Nanobody substitutions against an Amycolatopsis GntR-type protein

The target was an HTH gntR-type domain-containing protein from an unclassified Amycolatopsis.

Target sequence: METGTAGLAPFERIAETVRRAIARGDLKPGDQLPTNRQFAAQHGVSVSTGVKALSLLQEAGWLVSRASIGVFVADSPPADDVPVTLGGLRQQVADLTAVVDKLQQRLTALETASTTRTAE

Starting nanobody, numbered sequentially along the chain: QVQLQESGGGLVQAGGSLRLSCAASGHTIFIAAIGWFRQAPGKEREFVGAIRWLERSTSYADSVKDRFTISRDNAKNTVYLEMNNLKPEDTAVYYCAALLNGDLDPSDPSNMNYWGQGTQVTVSS

This is the structural model for those sequences.
């Protein structure tokens, strides 16, 4: 989790933190988020930084605003594992590349073991 | 308002393991971090470790690093302190505490907004 946000701007880090919390169920559909000020305090950032993160999540369908009431986790949040920021997308690509590299190493090891067994 | 309830304390032999629970209720969506602290008789309350509520990143006091692990259970709003390779000097009352302001250091007990009642852990030699 920490490595997934290490190179991100503060608003990107917060947006990805909240998105992942929704995806894994730490924040449930219909939950009301703290006010903008309380949310910023919770994450240790300025109100403008917090609002920017919340706006990205709303635009991507993770949060919904209900006028005069507050901001809520969407009833049907996105099912895909797609970051809401450019920095988050870059990190996901790097992580997937690392997984592909590891799988290629495992495939090579299996092919070598099979070839060695066959030649003997 | 946040209420915290510790459980899981007891008597264990040196080298053993024990898992403490801290159940959070009330306005838990406002929590920035949960900290674990302990207090032995005649000593000041000391930081054990903390977990940030949504990020789930953890930090530990040097004396317990590598032996204690903190985690969070989504379904139950519960934080766990898993204590392995316990030593007699780990004997203390263990407290969980909630921090609401993410700017403040969770290792400082004076920053905590809410406290649990504590649970006794006794490690016999």
């Amino acid at each position: 989790m920490e490595t997934g946000t290490a190179g991100l701007a503060p608003f990107e880090r917060i947006a990805e933190t909240v998105r992942r919390a929704i995806a894994r169920g730490d924040l449930k559909p219909g939950d009301q988020l703290p006010t903008n000020r309380q949310f910023a305090a919770q994450h240790g950032v300025s109100v403008s930084t917090g609002v920017k993160a919340l706006s990205l999540l709303q635009e991507a369908g993770w949060l919904v605003s209900r006028a005069s009431i507050g901001v809520f986790v969407a009833d049907s949040p996105p099912a895909d594992d797609v970051p809401v920021t450019l920095g988050g997308l870059r990190q996901q690509v790097a992580d997937l590349t690392a997984v592909v590299d590891k799988l290629q190493q495992r495939l090579t090891a299996l092919e070598t073991a099979s070839t060695t067994r066959t030649a003997e | 308002q946040v209420q915290l309830q510790e459980s899981g304390g007891g008597l264990v032999q040196a080298g053993g393991s024990l898992r403490l629970s801290c159940a959070a209720s009330g306005h838990t969506i406002f929590i920035a971090a949960i900290g674990w602290f302990r207090q032995a008789p005649g000593k000041e309350r000391e930081f054990v470790g903390a977990i940030r509520w949504l990020e789930r990143s953890t930090s530990y006091a040097d004396s317990v690093k590598d032996r204690f692990t903190i985690s969070r259970d989504n379904a139950k709003n519960t934080v766990y302190l898993e204590m392995n390779n316990l030593k007699p000097e780990d004997t203390a009352v263990y407290y969980c505490a909630a921090l609401l302001n993410g700017d403040l250091d969770p290792s400082d007990p004076s920053n905590m907004n809410y406290w649990g009642q504590g649970t006794q852990v006794t490690v016999s030699s």

All structures and binding effects here were computed rather than measured, and may be mistaken.

Variant 1. The binder received Ile29→Phe + Phe30→Glu + Arg52→Asn + Leu54→Trp. In CDR1, Ile29 had touched target Leu27 and Pro34, and Phe30 target Pro34 and Gln38. In CDR2, Leu54 had rested against target Leu27, while Arg52 had no consistent partner. The variant was a poorer predicted binder than the start and could not be placed reliably. Larger rings may have crowded the hydrophobic patch around target Leu27.

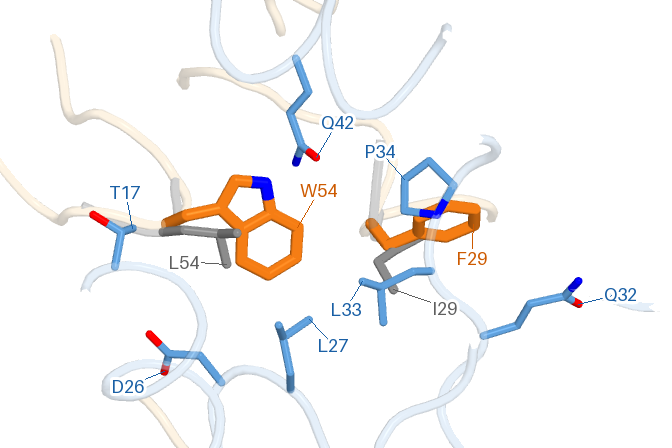
Leu54→Trp and Ile29→Phe laid onto the earlier pose, with old side chains gray, new ones orange and target residues, including Leu27 and Pro34, blue. Each close-up shows one of several predicted models, with close polar atoms joined by dashes; the text counts only contacts that most of the models share.

Variant 2. Arg52→Lys + Leu54→Gly + Glu55→Ile + Gly102→Arg altered CDR2 and CDR3. Glu55 had contacted target Thr17, and Gly102 had shared a backbone-to-backbone hydrogen bond with target Ala41. The set was expected to reduce affinity, and its binding geometry was uncertain. Removing the leucine side chain or adding bulk where the backbones met could each have contributed.

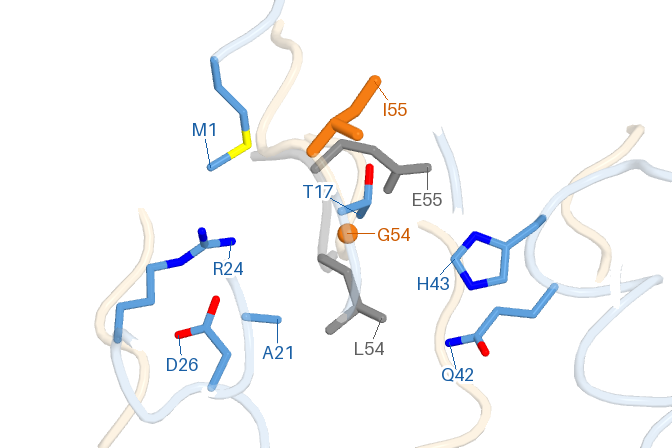
Leu54→Gly and Glu55→Ile overlaid near target Thr17, Ala21 and Arg24.

Variant 3. Ile29→Val + Phe30→Ser + Asp105→Ser shrank both side chains lying against target Pro34 and replaced a CDR3 aspartate that had no stable contact. This variant was inferior by the score. No dependable structure of the complex emerged, leaving the responsible substitution unclear.

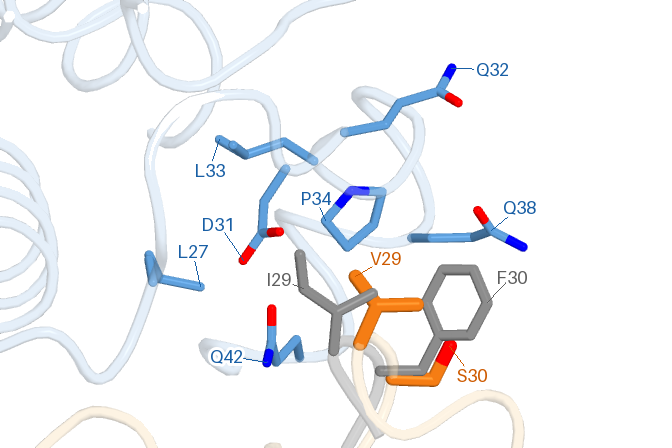
Ile29→Val and Phe30→Ser overlaid near target Pro34, Gln38 and Gln42.

Variant 4. Ala32→Leu + Arg56→Tyr + Gly102→Leu + Asp103→Gln involved all three binding loops. Ala32 had touched target Gln42, Asp103 had touched target Gly44, and Arg56 had formed a salt bridge with target Asp26. The result was a poorer predicted binder whose contacts could not be assigned. Neutral tyrosine could not have kept the salt bridge, one plausible cost.

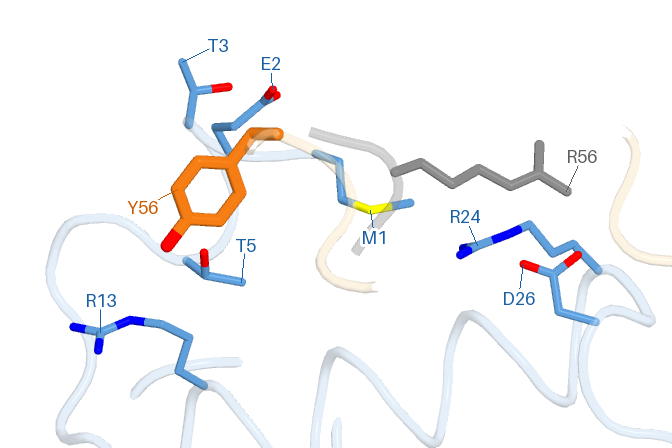
Arg56→Tyr overlaid near target Arg24 and Asp26.

Variant 5. In Arg52→Asn + Leu54→Trp + Leu99→Ser, only Leu54 had steadily engaged the target, touching its Leu27 and making a backbone hydrogen bond to its Arg24. The substitutions were expected to reduce affinity. Without a reliable placement, an oversized tryptophan was just one possibility, since the other changes might have disturbed loop shape.

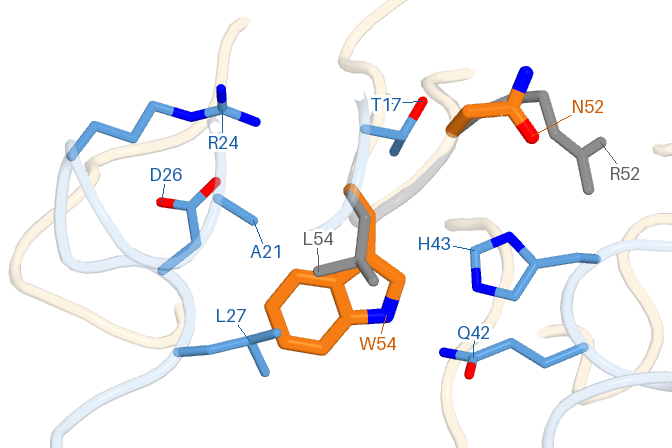
Leu54→Trp and Arg52→Asn overlaid near target Ala21, Arg24 and Leu27.

Variant 6. Ile29→Met + Leu54→Val + Gly102→Asp changed both residues touching target Leu27 and the glycine bonded to target Ala41. The variant was inferior by the score, and its interface remained unresolved. Methionine and valine preserved hydrophobicity, so side-chain shape or the loss of glycine may have mattered.

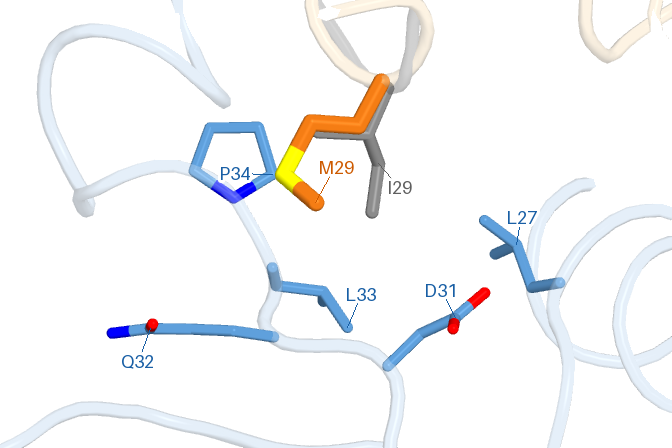
Ile29→Met overlaid near target Leu27 and Pro34.

Variant 7. Ile29→Leu + Phe30→Tyr + Glu55→Val + Ser57→Arg replaced the CDR1 pair at target Pro34 and the CDR2 residues touching target Thr17 and Glu2. It gave a poorer predicted binder with no trustworthy orientation. CDR2 became more positive, which perhaps suited a surface bearing target Arg13 and Arg24 less well.

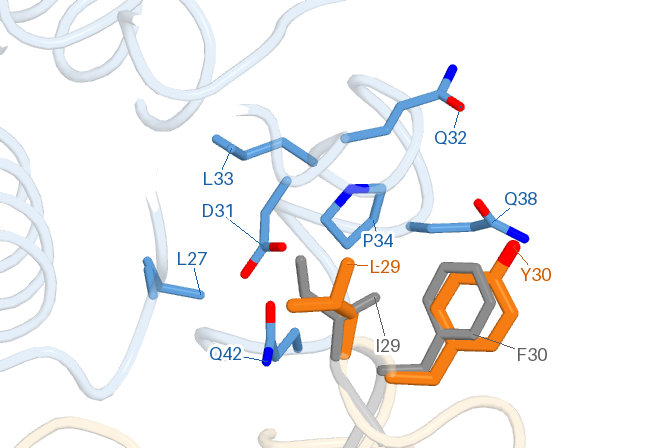
Ile29→Leu and Phe30→Tyr overlaid near target Pro34 and Gln38.

Variant 8. Ile29→Phe + Ala32→Gln + Gly102→Phe enlarged residues that had met target Ala41 or Gln42 near the end of a helix. The combination was expected to reduce affinity. New contacts could not be established, but the added bulk may have held the binder's backbone away from that helix.

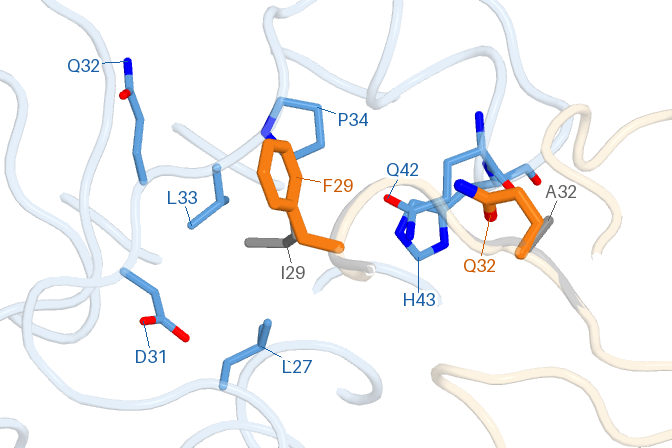
Ile29→Phe and Ala32→Gln overlaid near target Pro34 and Gln42.

Variant 9. Glu55→Ala + Thr58→Val + Gly102→Lys replaced the partners of target Thr17 and Ala41, along with a threonine lacking a regular contact. The variant was inferior by the score and had no well-defined position on the target. Losing either the acidic group or glycine's backbone freedom was a possible cause.

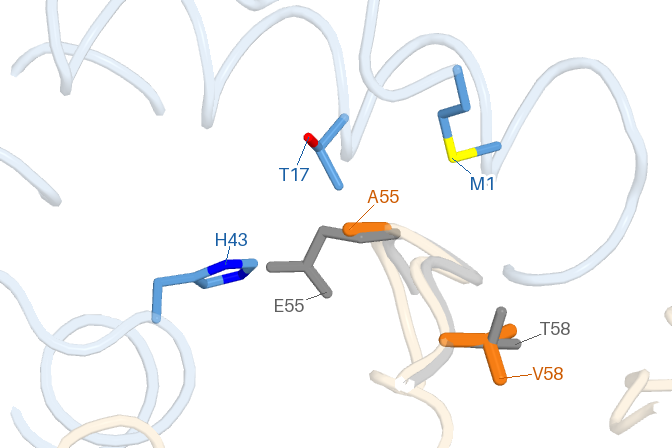
Glu55→Ala and Thr58→Val overlaid near target Thr17 and His43.

Variant 10. Leu54→Ser + Arg56→Asp + Leu104→Gly + Asn111→Ser changed the CDR2 residues at target Arg24, Asp26 and Leu27, plus two CDR3 residues without steady partners. It was a poorer predicted binder, so the start remained the best design so far. The modelled complex was unreliable, though serine offered little hydrophobic surface and aspartate may have repelled target Asp26.

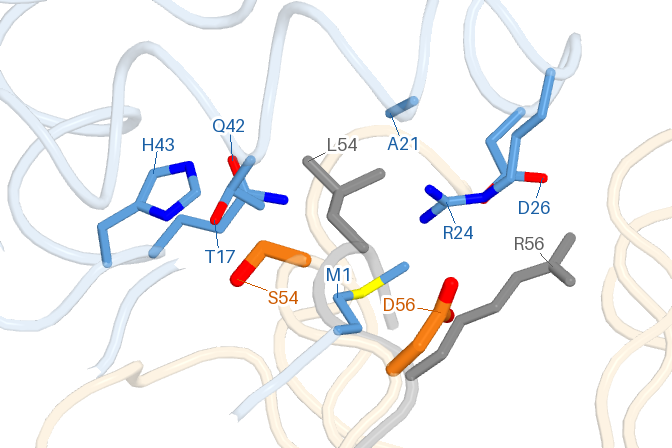
Leu54→Ser and Arg56→Asp overlaid near target Arg24 and Asp26.

Variant 11. Phe30→Leu + Leu104→Arg + Asn111→Gly replaced the ring against target Pro34 and Gln38 and the same two unengaged CDR3 residues. The variant was far superior by the score and became the best design so far, carrying all three substitutions forward. Leu30 kept the ring's contacts, while Arg104 and Gly111 found no lasting partner. Elsewhere, binder Gly102 gained a backbone hydrogen bond with target Gln42, and framework Asn74 bonded to the backbone of target Gly25 and touched target Asp26. The nanobody may have settled more favorably on the site, but no single substitution could be credited.

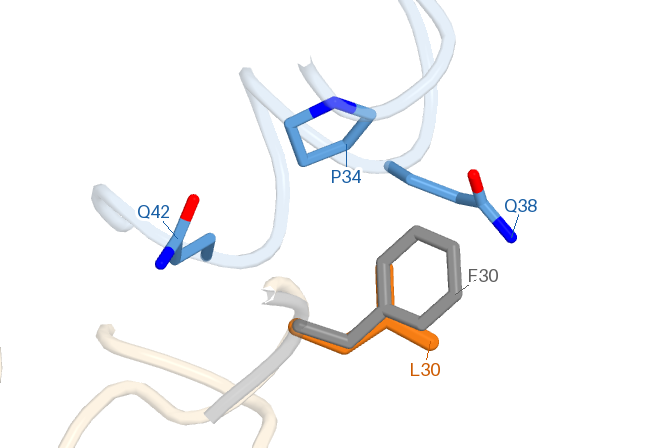
Phe30→Leu beside target Pro34, Gln38 and Gln42.

Variant 12. Leu30→Asn + Asn101→Ala + Gly102→Ser was applied to that design. Leu30 had lain against target Pro34 and Gln38, Asn101 had grazed target Ala41, and Gly102 had bonded to target Ala41 and Gln42. The set was expected to reduce affinity greatly and yielded no dependable complex. Even a small side chain at 102 may have upset the backbone pairing, although its effect was not isolated.

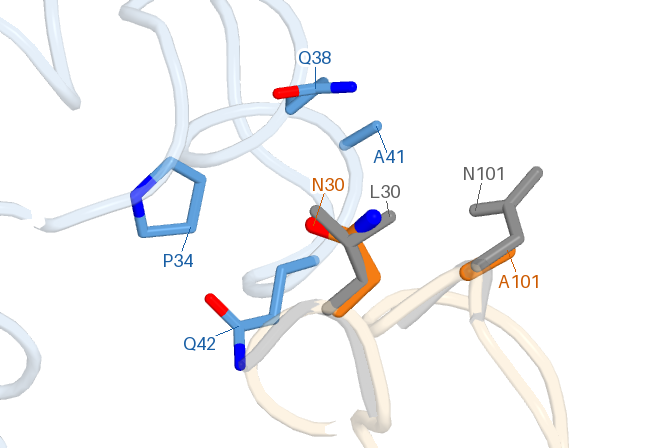
Leu30→Asn and Asn101→Ala overlaid near target Pro34, Gln38 and Ala41.

Variant 13. Ile29→Val + Leu30→Ser + Arg52→Lys + Asp103→Phe changed the pair at target Pro34, the unengaged arginine and the aspartate against target Gly44. This was a better predicted binder, and all four substitutions entered the best design so far. Val29 retained the contact with target Pro34 and a backbone hydrogen bond to target Gln42, Ser30 only brushed the surface, and Phe103 covered target Gly44 and Val45. Binder Asn74 moved its hydrogen bond from target Gly25 to Arg24, and binder Gly102 lost its bond to target Gln42. The ring's nonpolar contact with valine plausibly helped, though it was never tested alone. Val29 and Ser30 had also appeared in variant 3, so the accompanying changes evidently mattered.

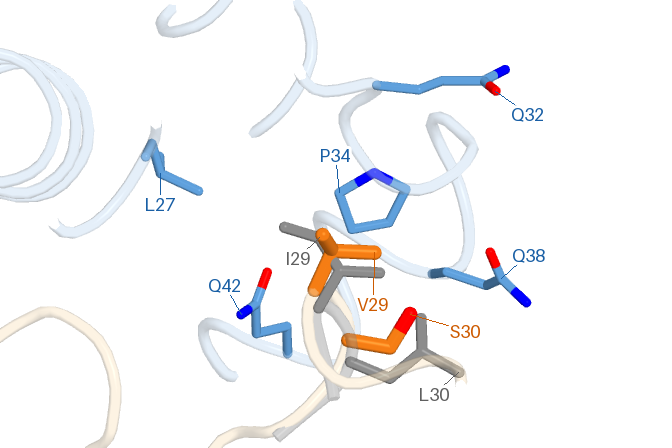
Ile29→Val and Leu30→Ser beside target Pro34, Gln38 and Gln42.

Variant 14. His27→Gln + Ala32→Leu + Glu55→Tyr altered CDR1 and CDR2. His27 had lightly touched target Gln38, Ala32 had sat against target Gln42, and Glu55, beside target Thr17, had by now formed a salt bridge with target Arg13. The variant was far inferior by the score, with no interpretable contacts. Loss of the charge pair and crowding at position 32 were both reasonable explanations.

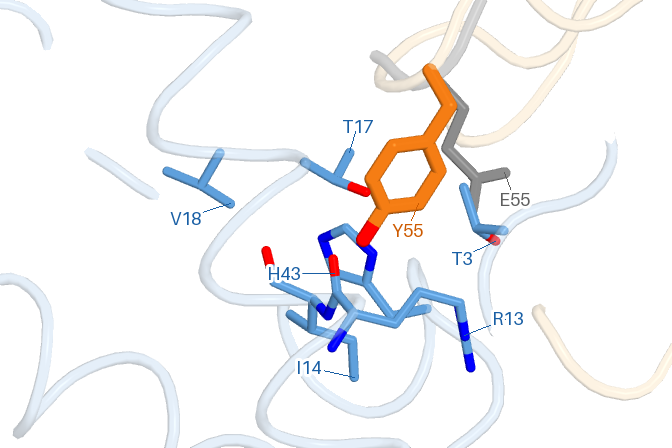
Glu55→Tyr overlaid near target Arg13 and Thr17.

Variant 15. Ser30→Ala + Lys52→Arg + Arg56→Tyr + Gly102→Trp replaced two residues with little or no contact, the arginine paired with target Asp26 and the glycine bonded to target Ala41. It was a much poorer predicted binder and could not be positioned with confidence. As in variant 4, it removed a salt bridge and added bulk at a close backbone approach, either of which might have been responsible.

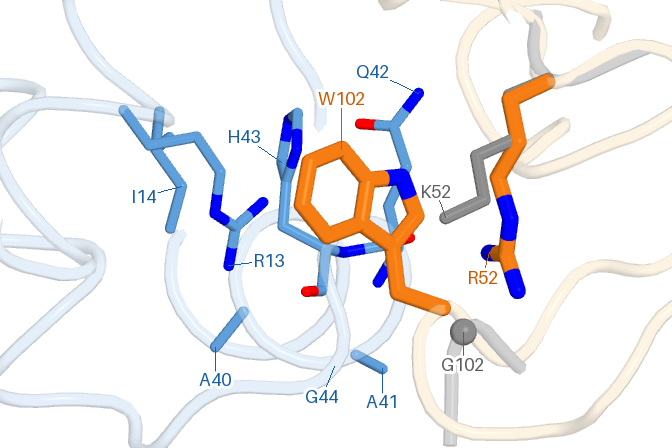
Gly102→Trp and Lys52→Arg overlaid near target Ala41, Gln42 and His43.

The best design overall was variant 13, which differed from the start by Ile29→Val + Phe30→Ser + Arg52→Lys + Asp103→Phe + Leu104→Arg + Asn111→Gly. Together these were expected to enhance affinity greatly, although the modelled interface was only moderately confident.

Final sequence: QVQLQESGGGLVQAGGSLRLSCAASGHTVSIAAIGWFRQAPGKEREFVGAIKWLERSTSYADSVKDRFTISRDNAKNTVYLEMNNLKPEDTAVYYCAALLNGFRDPSDPSGMNYWGQGTQVTVSS

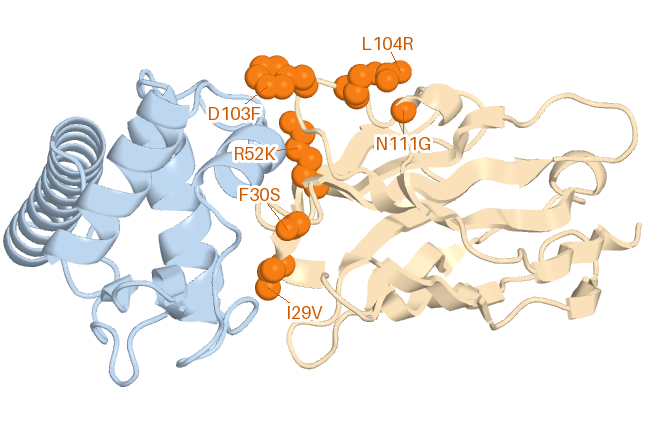
The whole final complex, with the target pale blue, the binder pale orange and side chains differing from the start as orange spheres.

The predictions favored a binder that combined backbone hydrogen bonds with modest hydrophobic contacts and matched charges. In CDR1, the backbones of Val29 and Ile31 bonded to target Gln42, with a small Ala32 alongside and valine or isoleucine at 29 against target Pro34. Position 30 did not need an aromatic ring. In CDR2, Leu54 met target Ala21 and Leu27, acidic Glu55 paired with target Arg13, and basic Arg56 joined framework Arg72 at target Asp26, while framework Asn74 bonded to the backbone of target Arg24. In CDR3, the preferred arrangement was Gly102 against target Ala41 and a nonpolar Phe103 over target Gly44 and Val45.

The predictions disfavored every variant that enlarged binder Ala32 or replaced Leu54, Glu55, Arg56 or Gly102. Because substitutions always came in groups, these were patterns rather than proven individual requirements. They supported keeping those residues and exploring binder positions 30, 103, 104 and 111.